# Nanobody design against an Actinomycetes carrier domain

The nanobody covered a patch of helices and loops on a carrier domain-containing protein from Actinomycetes, a surface that mixed hydrophobic side chains with serines and a few charged residues. None of these binders was made or tested, so all structures and binding effects are predictions.

Target sequence: MSDQPTTAPVTAESIEQALLSFLEERTKTAVPPTQDLFASGLVSSMFAMELVVHLEQHYEVAIVGADLKLDNFRTVRQMTELVLRLRDASAAVGGA

Starting nanobody: EVQLVESGGGLVQAGGSLRLSCVASGIGPLSFAVAWYRQPPGNERDWVATIRPTRTYYADSVKGRFTVSRDNAKNTLYLQMNSLEPEDTATYYCWDFLQDIWGQGTLVTVSS

Predicted structure:
Amino acid sequence: MSDQPTTAPVTAESIEQALLSFLEERTKTAVPPTQDLFASGLVSSMFAMELVVHLEQHYEVAIVGADLKLDNFRTVRQMTELVLRLRDASAAVGGA
Amino acid sequence: EVQLVESGGGLVQAGGSLRLSCVASGIGPLSFAVAWYRQPPGNERDWVATIRPTRTYYADSVKGRFTVSRDNAKNTLYLQMNSLEPEDTATYYCWDFLQDIWGQGTLVTVSS
């Protein structure tokens, strides 16, 4: 049963669905959340750069240092986990 | 095969400077995101600096002292290290984001 509003809060599910839609629009391919985007060839070098910037801008996070590593971007599931972790770290600083 | 080869390491006195280079050899250019890491003796590999098309990023411990740059025509990444401290002693590695590969490392030793 879904009870998320039209302006749903940022959750694992909402991030995952948004990223799946973003990728499907850009690649014209339905992408499973666990599919390796780079090994499959779905994400080009230029698109990978756009993808990193998209996450930073859309979710208002900074992907710096060790967080910018390929394992964090190989799948939609991994990118979702990255965004949640970065938002939790940002909220902790702001809330403390 | 693409390989990353670091060079420029050596022994330097505290307060001194070194410039490290990392050249990509083989087929293909360095990716849009490349970085320097370092591994101090007996410690984990730590992030140092990253260069992306729009900006550069630095670990707090090196801000103001280190500068990362790249020369795409030479397919080379650089790390200019100034005001070196003994804590900067480490093996320095370059890393390419898209290819997810590391170089072999170049040793920097900073004596007091």

Numbering is sequential along each chain, with no antibody scheme. Each round altered the parent, meaning the best design up to that point.

## Round 1: F32A/T50I/P53H

The computed result for F32A/T50I/P53H was much weaker binding. In CDR1, F32 had rested against target A48, M49 and V52, while CDR2 residues T50 and P53 only grazed target L68 and M49, respectively. The variant could not be placed reliably and was dropped. Losing the ring or crowding CDR2 could have been responsible.

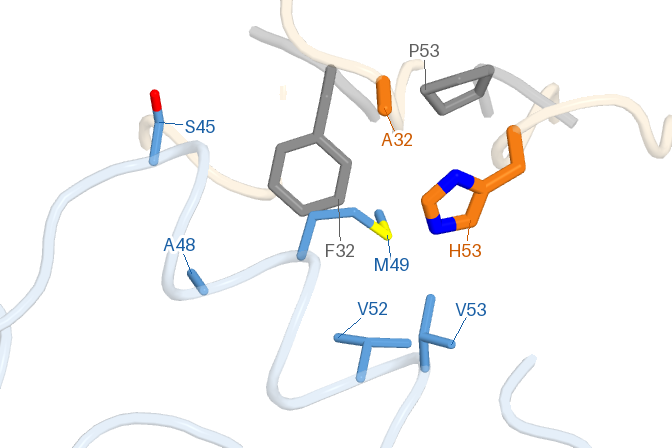
F32A and P53H near target A48, M49 and V52, with old side chains in gray, new ones in orange and target residues in blue. Here and below, any dashes link polar atoms that lie close in one sampled model; the discussion ignores those that don't recur across predictions.

## Round 2: F32Y/Y57F/L98M

Given F32Y/Y57F/L98M, the model expected greatly diminished binding. The substitutions added a hydroxyl at a hydrophobic contact, removed one from CDR2 beside target V64, and put a more flexible CDR3 side chain by target S45. No dependable complex emerged to separate their effects, and the parent stayed.

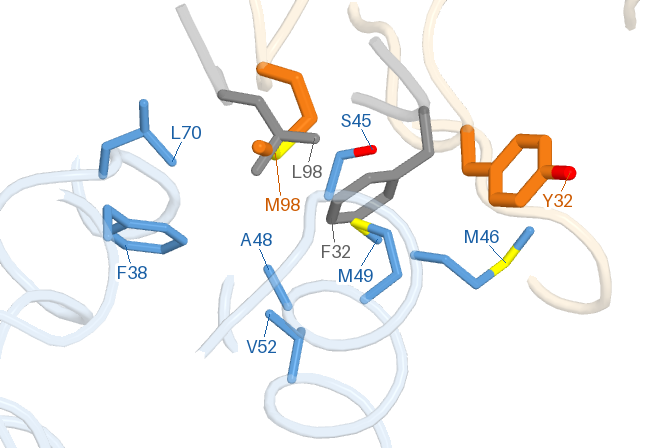
F32Y and L98M with target F38, S45, A48, M49 and V52.

## Round 3: L98F

L98F was predicted to enhance binding. Leucine had leaned only on target S45, whereas phenylalanine also reached F38, S44 and A48. The broad ring probably filled this site better, outweighing the loss of contact between binder F97 and target V52. L98F was carried forward.

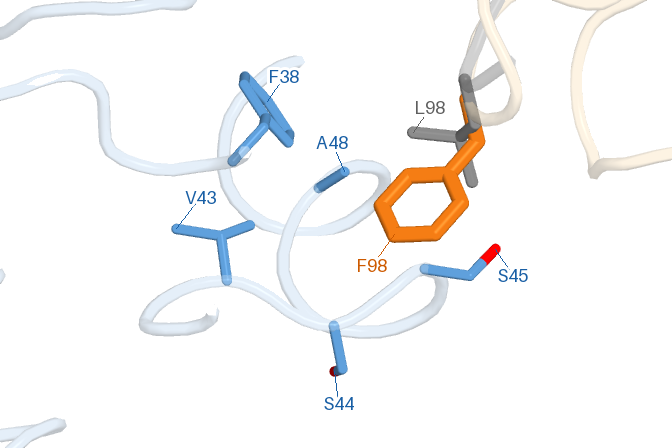
L98F beside target F38, S44, S45 and A48.

## Round 4: A33I

For the binder carrying A33I, predicted association was strongly disfavored relative to the parent. This CDR1 alanine had just brushed target L68. The branched isoleucine may have been hard to accommodate in this parent, but there was no trustworthy bound structure to show why. It was not kept.

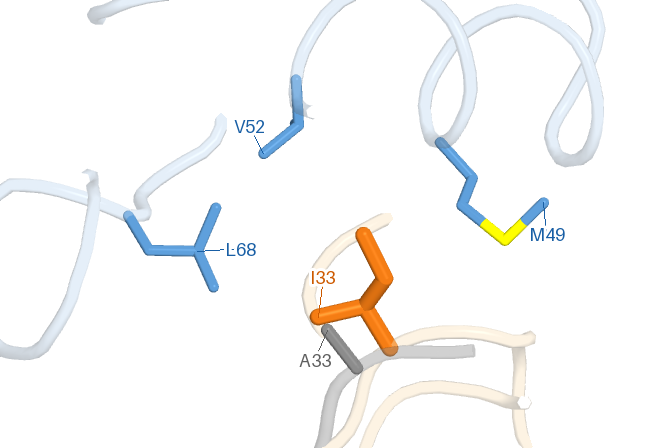
A33I with target M49, V52 and L68.

## Round 5: F32M/R52K/F98Q

Far weaker binding was computed for F32M/R52K/F98Q. The variant gave up two rings that had flanked target A48, and lysine replaced the CDR2 arginine that formed a salt bridge with target E56. Its position on the target was uncertain, and it was discarded. With the charge preserved, lost aromatic packing was a plausible but unproven cause.

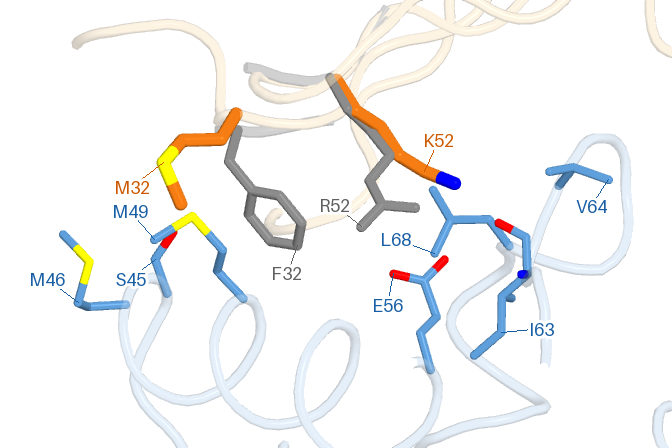
R52K and F32M laid onto the earlier design's pose, near target M46, M49 and E56.

## Round 6: F32L/R52L

With F32L/R52L, binding was expected to fall sharply. Leucine at binder position 52 could not pair with the charge of target E56, and at 32 it offered less surface to target A48 and M49. Either loss might explain why the model found no convincing arrangement. The parent was retained.

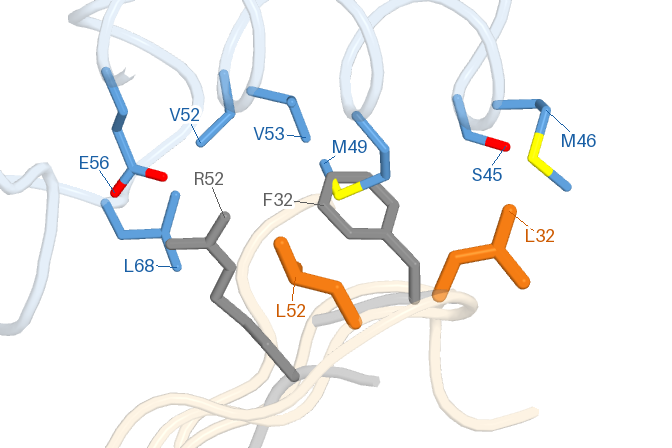
R52L and F32L with target M49, V52 and E56.

## Round 7: S31T/T54G/F98Y

The prediction for S31T/T54G/F98Y was enhanced binding. Tyrosine kept the ring's contacts with target F38, S44, S45 and A48 and added a hydrogen bond to the backbone of V43, in a target loop. CDR1 position 31 still only skimmed target S45, and CDR2 position 54 had no lasting contact before or after. Relative to the parent, binder R55 gained a salt bridge to target E56, and binder F97 met target V52 again.

The hydrogen bond was an appealing explanation, although no substitution was isolated. All three entered the parent.

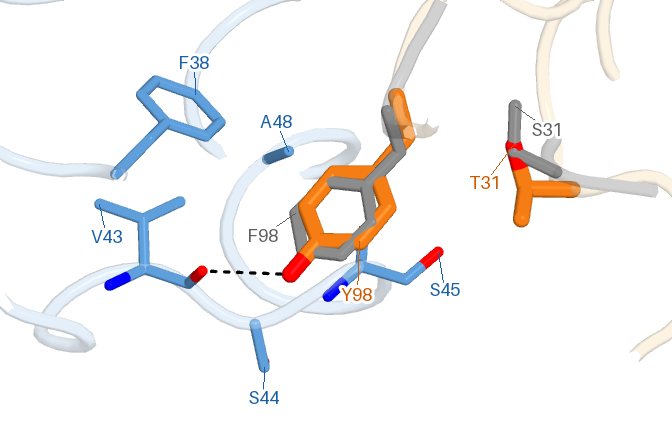
F98Y and S31T near target F38, V43, S44, S45 and A48.

## Round 8: A33I

With A33I on the new parent, modelled association was disfavored. Isoleucine turned a glancing contact with target L68 into packing against M49 and L68. Binder T31 settled against target S45, and binder F32 traded target A48 for S45 and M46. However, binder R55 lost its salt bridge to target E56, which may have outweighed the extra packing. Alanine stayed.

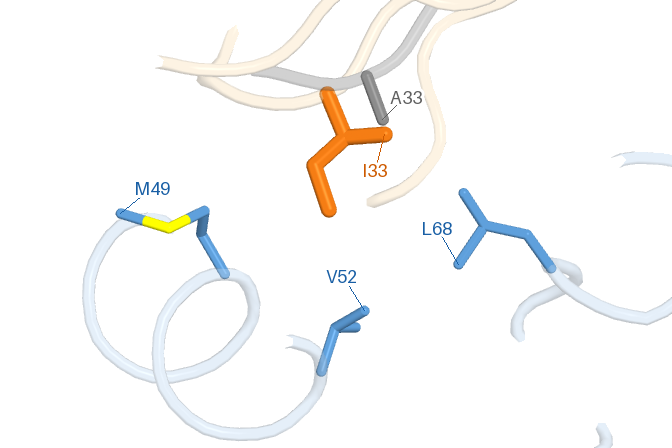
A33I beside target M49, V52 and L68.

## Round 9: Y98L

The calculation for Y98L gave much weaker binding. Leucine had neither the flat ring that lay against target F38 nor a hydroxyl to bond with the V43 backbone. Those losses probably explained why the variant had no well-defined binding position, and it was rejected.

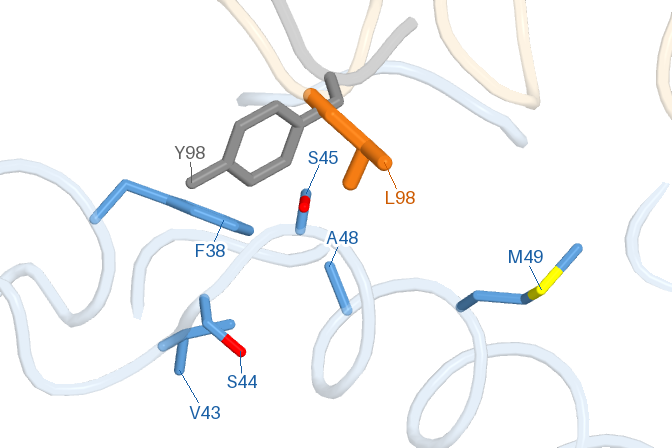
Y98L with target F38, V43, S45 and A48.

## Round 10: R55Q/Y98S

Given R55Q/Y98S, the model anticipated severely diminished binding. Glutamine removed a positive charge facing target E56, and serine was presumably too short to span the tyrosine's site. No reliable complex was obtained, so neither could be singled out, and neither was kept.

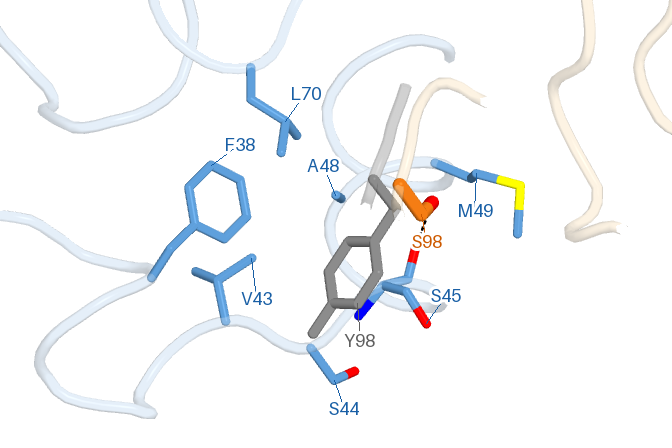
Y98S near target F38, V43, S44 and S45.

## Round 11: P53I/Y57I/Y98T

P53I/Y57I/Y98T was predicted to reduce binding greatly. It replaced a rigid proline near target M49, a ring on target V64 and the hydrogen-bonding CDR3 tyrosine with branched side chains. Both loop shape and packing may have suffered, but the bound geometry was too uncertain to tell. The parent stood.

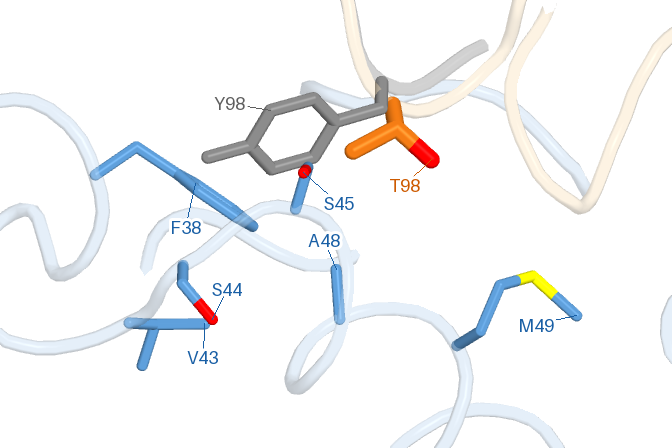
Y98T among target F38, V43, S45 and A48.

## Round 12: P53M/Y98F

For the binder carrying P53M/Y98F, computed association was heavily disfavored. Phenylalanine could not hydrogen-bond to target V43, and methionine replaced the proline at the edge of target M49. The variant had no credible placement and was set aside. Because F98 had packed well in round 3, the loss of proline may have contributed.

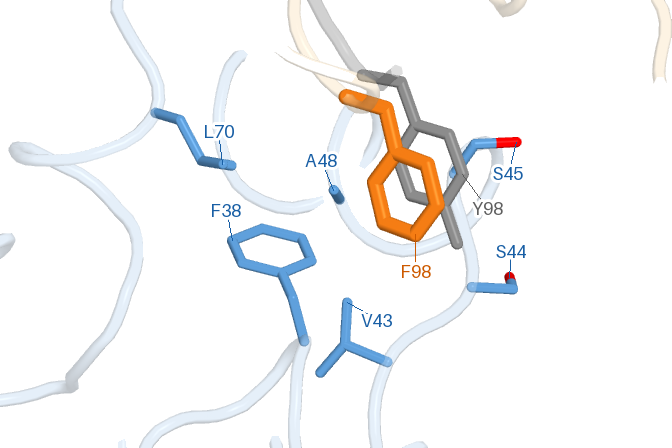
Y98F with target F38, V43, S45 and A48.

## Round 13: R55K/Y98F/D100I

Much weaker binding was computed for R55K/Y98F/D100I. Lysine preserved the salt bridge to target E56, but phenylalanine lost the hydrogen bond and held only target F38 and S45. In CDR3, D100 had lain against target L70, whereas isoleucine made no consistent contact.

Binder A33 gained packing with target L68, but binder W95 and F97 let go of target K69 and V52, respectively. This suggested a general loosening of CDR3, and the set was not adopted.

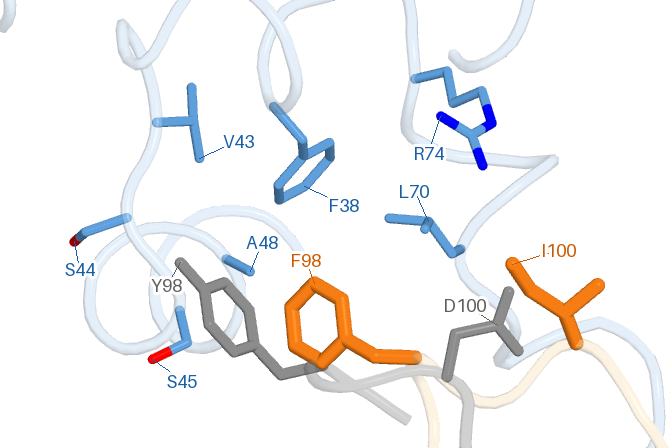
Y98F and D100I near target F38, S45, L70 and R74.

## Round 14: Y98W

With Y98W, the model expected far poorer binding. Tryptophan retained the tyrosine's packing partners and even reached target L70, but the hydrogen bond to target V43 disappeared and binder F97 lost target V52. A larger ring apparently could not replace a well-placed hydroxyl, so tyrosine remained.

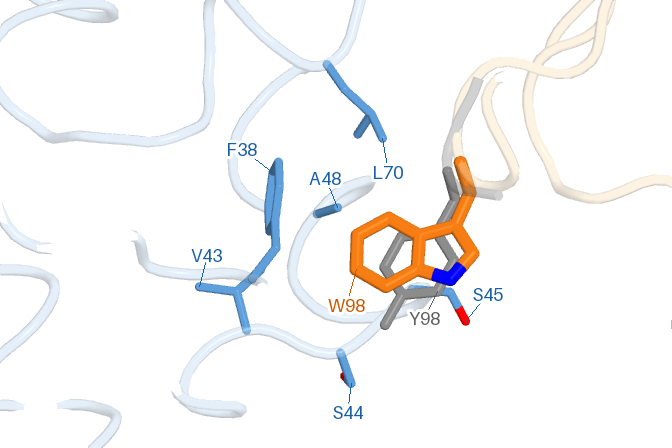
Y98W beside target F38, V43, A48 and L70.

## Round 15: Y57W

The prediction for Y57W was reduced binding. Both the old and the new ring sat against V64 in a target loop, so the contacts did not explain the decline. The parent was unchanged.

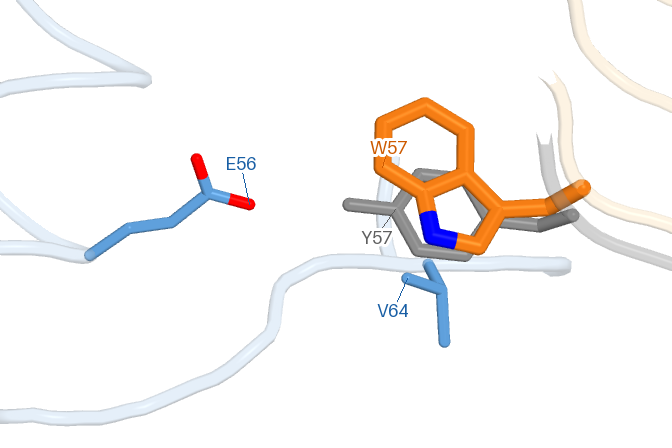
Y57W with target E56 and V64.

## Round 16: F97S/D100G

For the F97S/D100G variant, predicted association was far less favorable than for the parent. Binder F97 had nestled among target V52, L68, K69, L70 and F73, a largely hydrophobic site that a small polar serine was unlikely to fill. Glycine also removed the side chain lying on target L70 and may have made CDR3 floppier. The model could not settle on a complex, and the pair was dropped.

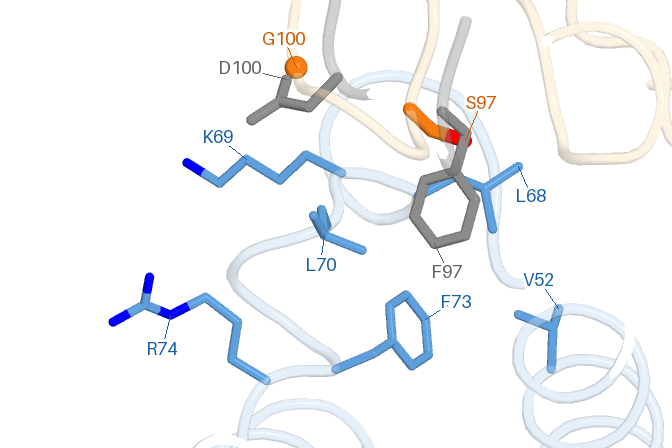
F97S and D100G near target V52, L68, L70, F73 and R74.

## Round 17: A33I/Y57D

Tighter binding was computed for A33I/Y57D. Isoleucine again filled the space by target M49 and L68, with the same changes at binder T31 and F32 as in round 8. Aspartate largely gave up the tyrosine's contact with target V64. This time, the salt bridge from binder R55 to target E56 survived.

A33I alone had been unfavorable on this same parent, so Y57D made the difference in its presence. The smaller residue perhaps gave CDR2 room to adjust, although Y57D was never tried alone. Both were carried forward.

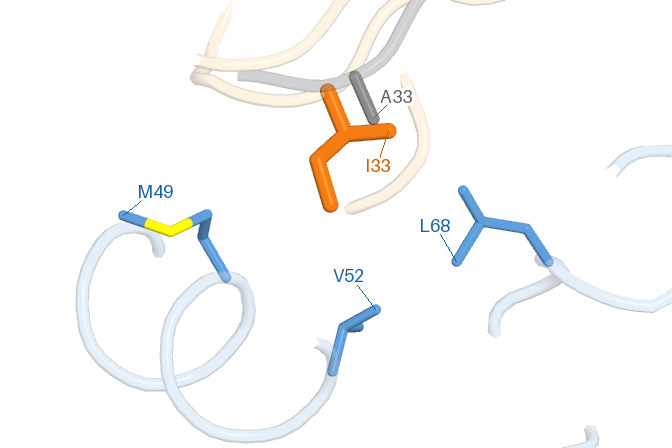
A33I among target M49, V52 and L68.

## Round 18: Y98S

Given Y98S, the model expected greatly diminished binding. Tyrosine had covered target F38, V43, S44, S45 and A48, while serine touched only S45 and lost the backbone hydrogen bond. Binder F97 picked up target A48, but this apparently did not compensate. The parent was kept.

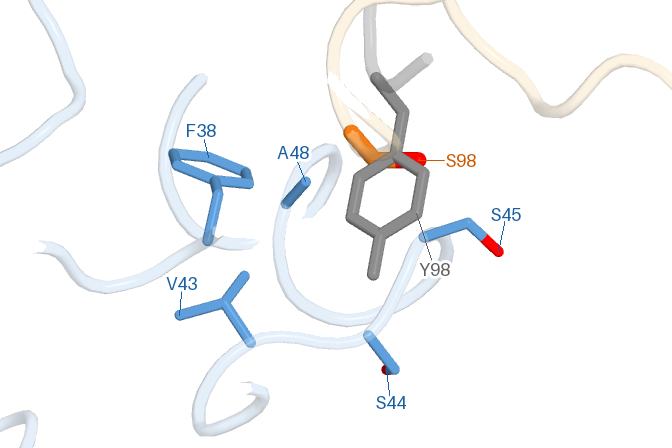
Y98S with target F38, V43, S44, S45 and A48.

## The final design

The best design came from round 17 and carried S31T/A33I/T54G/Y57D/L98Y relative to the start. It was predicted to bind far better than the starting nanobody, with a confidently modelled interface.

Final nanobody: EVQLVESGGGLVQAGGSLRLSCVASGIGPLTFIVAWYRQPPGNERDWVATIRPGRTDYADSVKGRFTVSRDNAKNTLYLQMNSLEPEDTATYYCWDFYQDIWGQGTLVTVSS

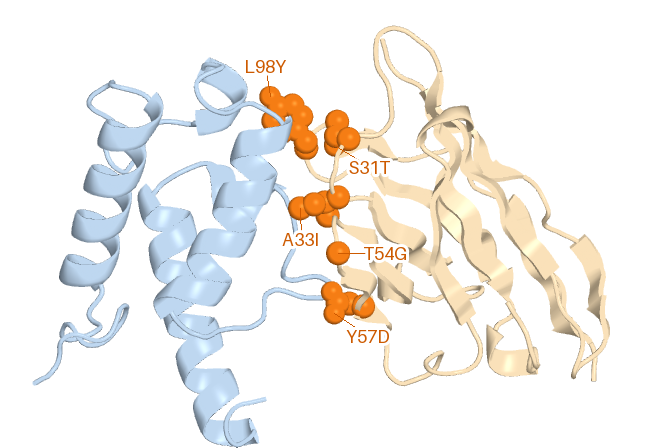
The whole final complex, with the target in pale blue, the binder in pale orange and side chains that differ from the start as orange spheres.

## What the predictions favored

The predictions favored two neighboring aromatic residues in CDR3. F97 occupied the site formed by target V52, L68, K69, L70 and F73. Position 98 did best as tyrosine, which combined packing around target F38 with a hydrogen bond to the V43 backbone. Nearby, binder W95 lay on target K69, and binder D100 touched target L70 and formed a salt bridge with R74, despite the like charge of target D71.

In CDR1, hydrophobic F32 and I33 covered target M49, although isoleucine helped only alongside Y57D. In CDR2, the favored design kept the positive charges of R52 and R55 against target E56, while framework W47 rested on target G65.

The clearest things to avoid were leucine, serine and tryptophan at binder position 98, followed by tryptophan at 57. Every variant that replaced binder F32, R52, P53 or F97 was also predicted to bind much more weakly. Those substitutions always came with others, so the predictions favored keeping these residues without establishing what each contributed.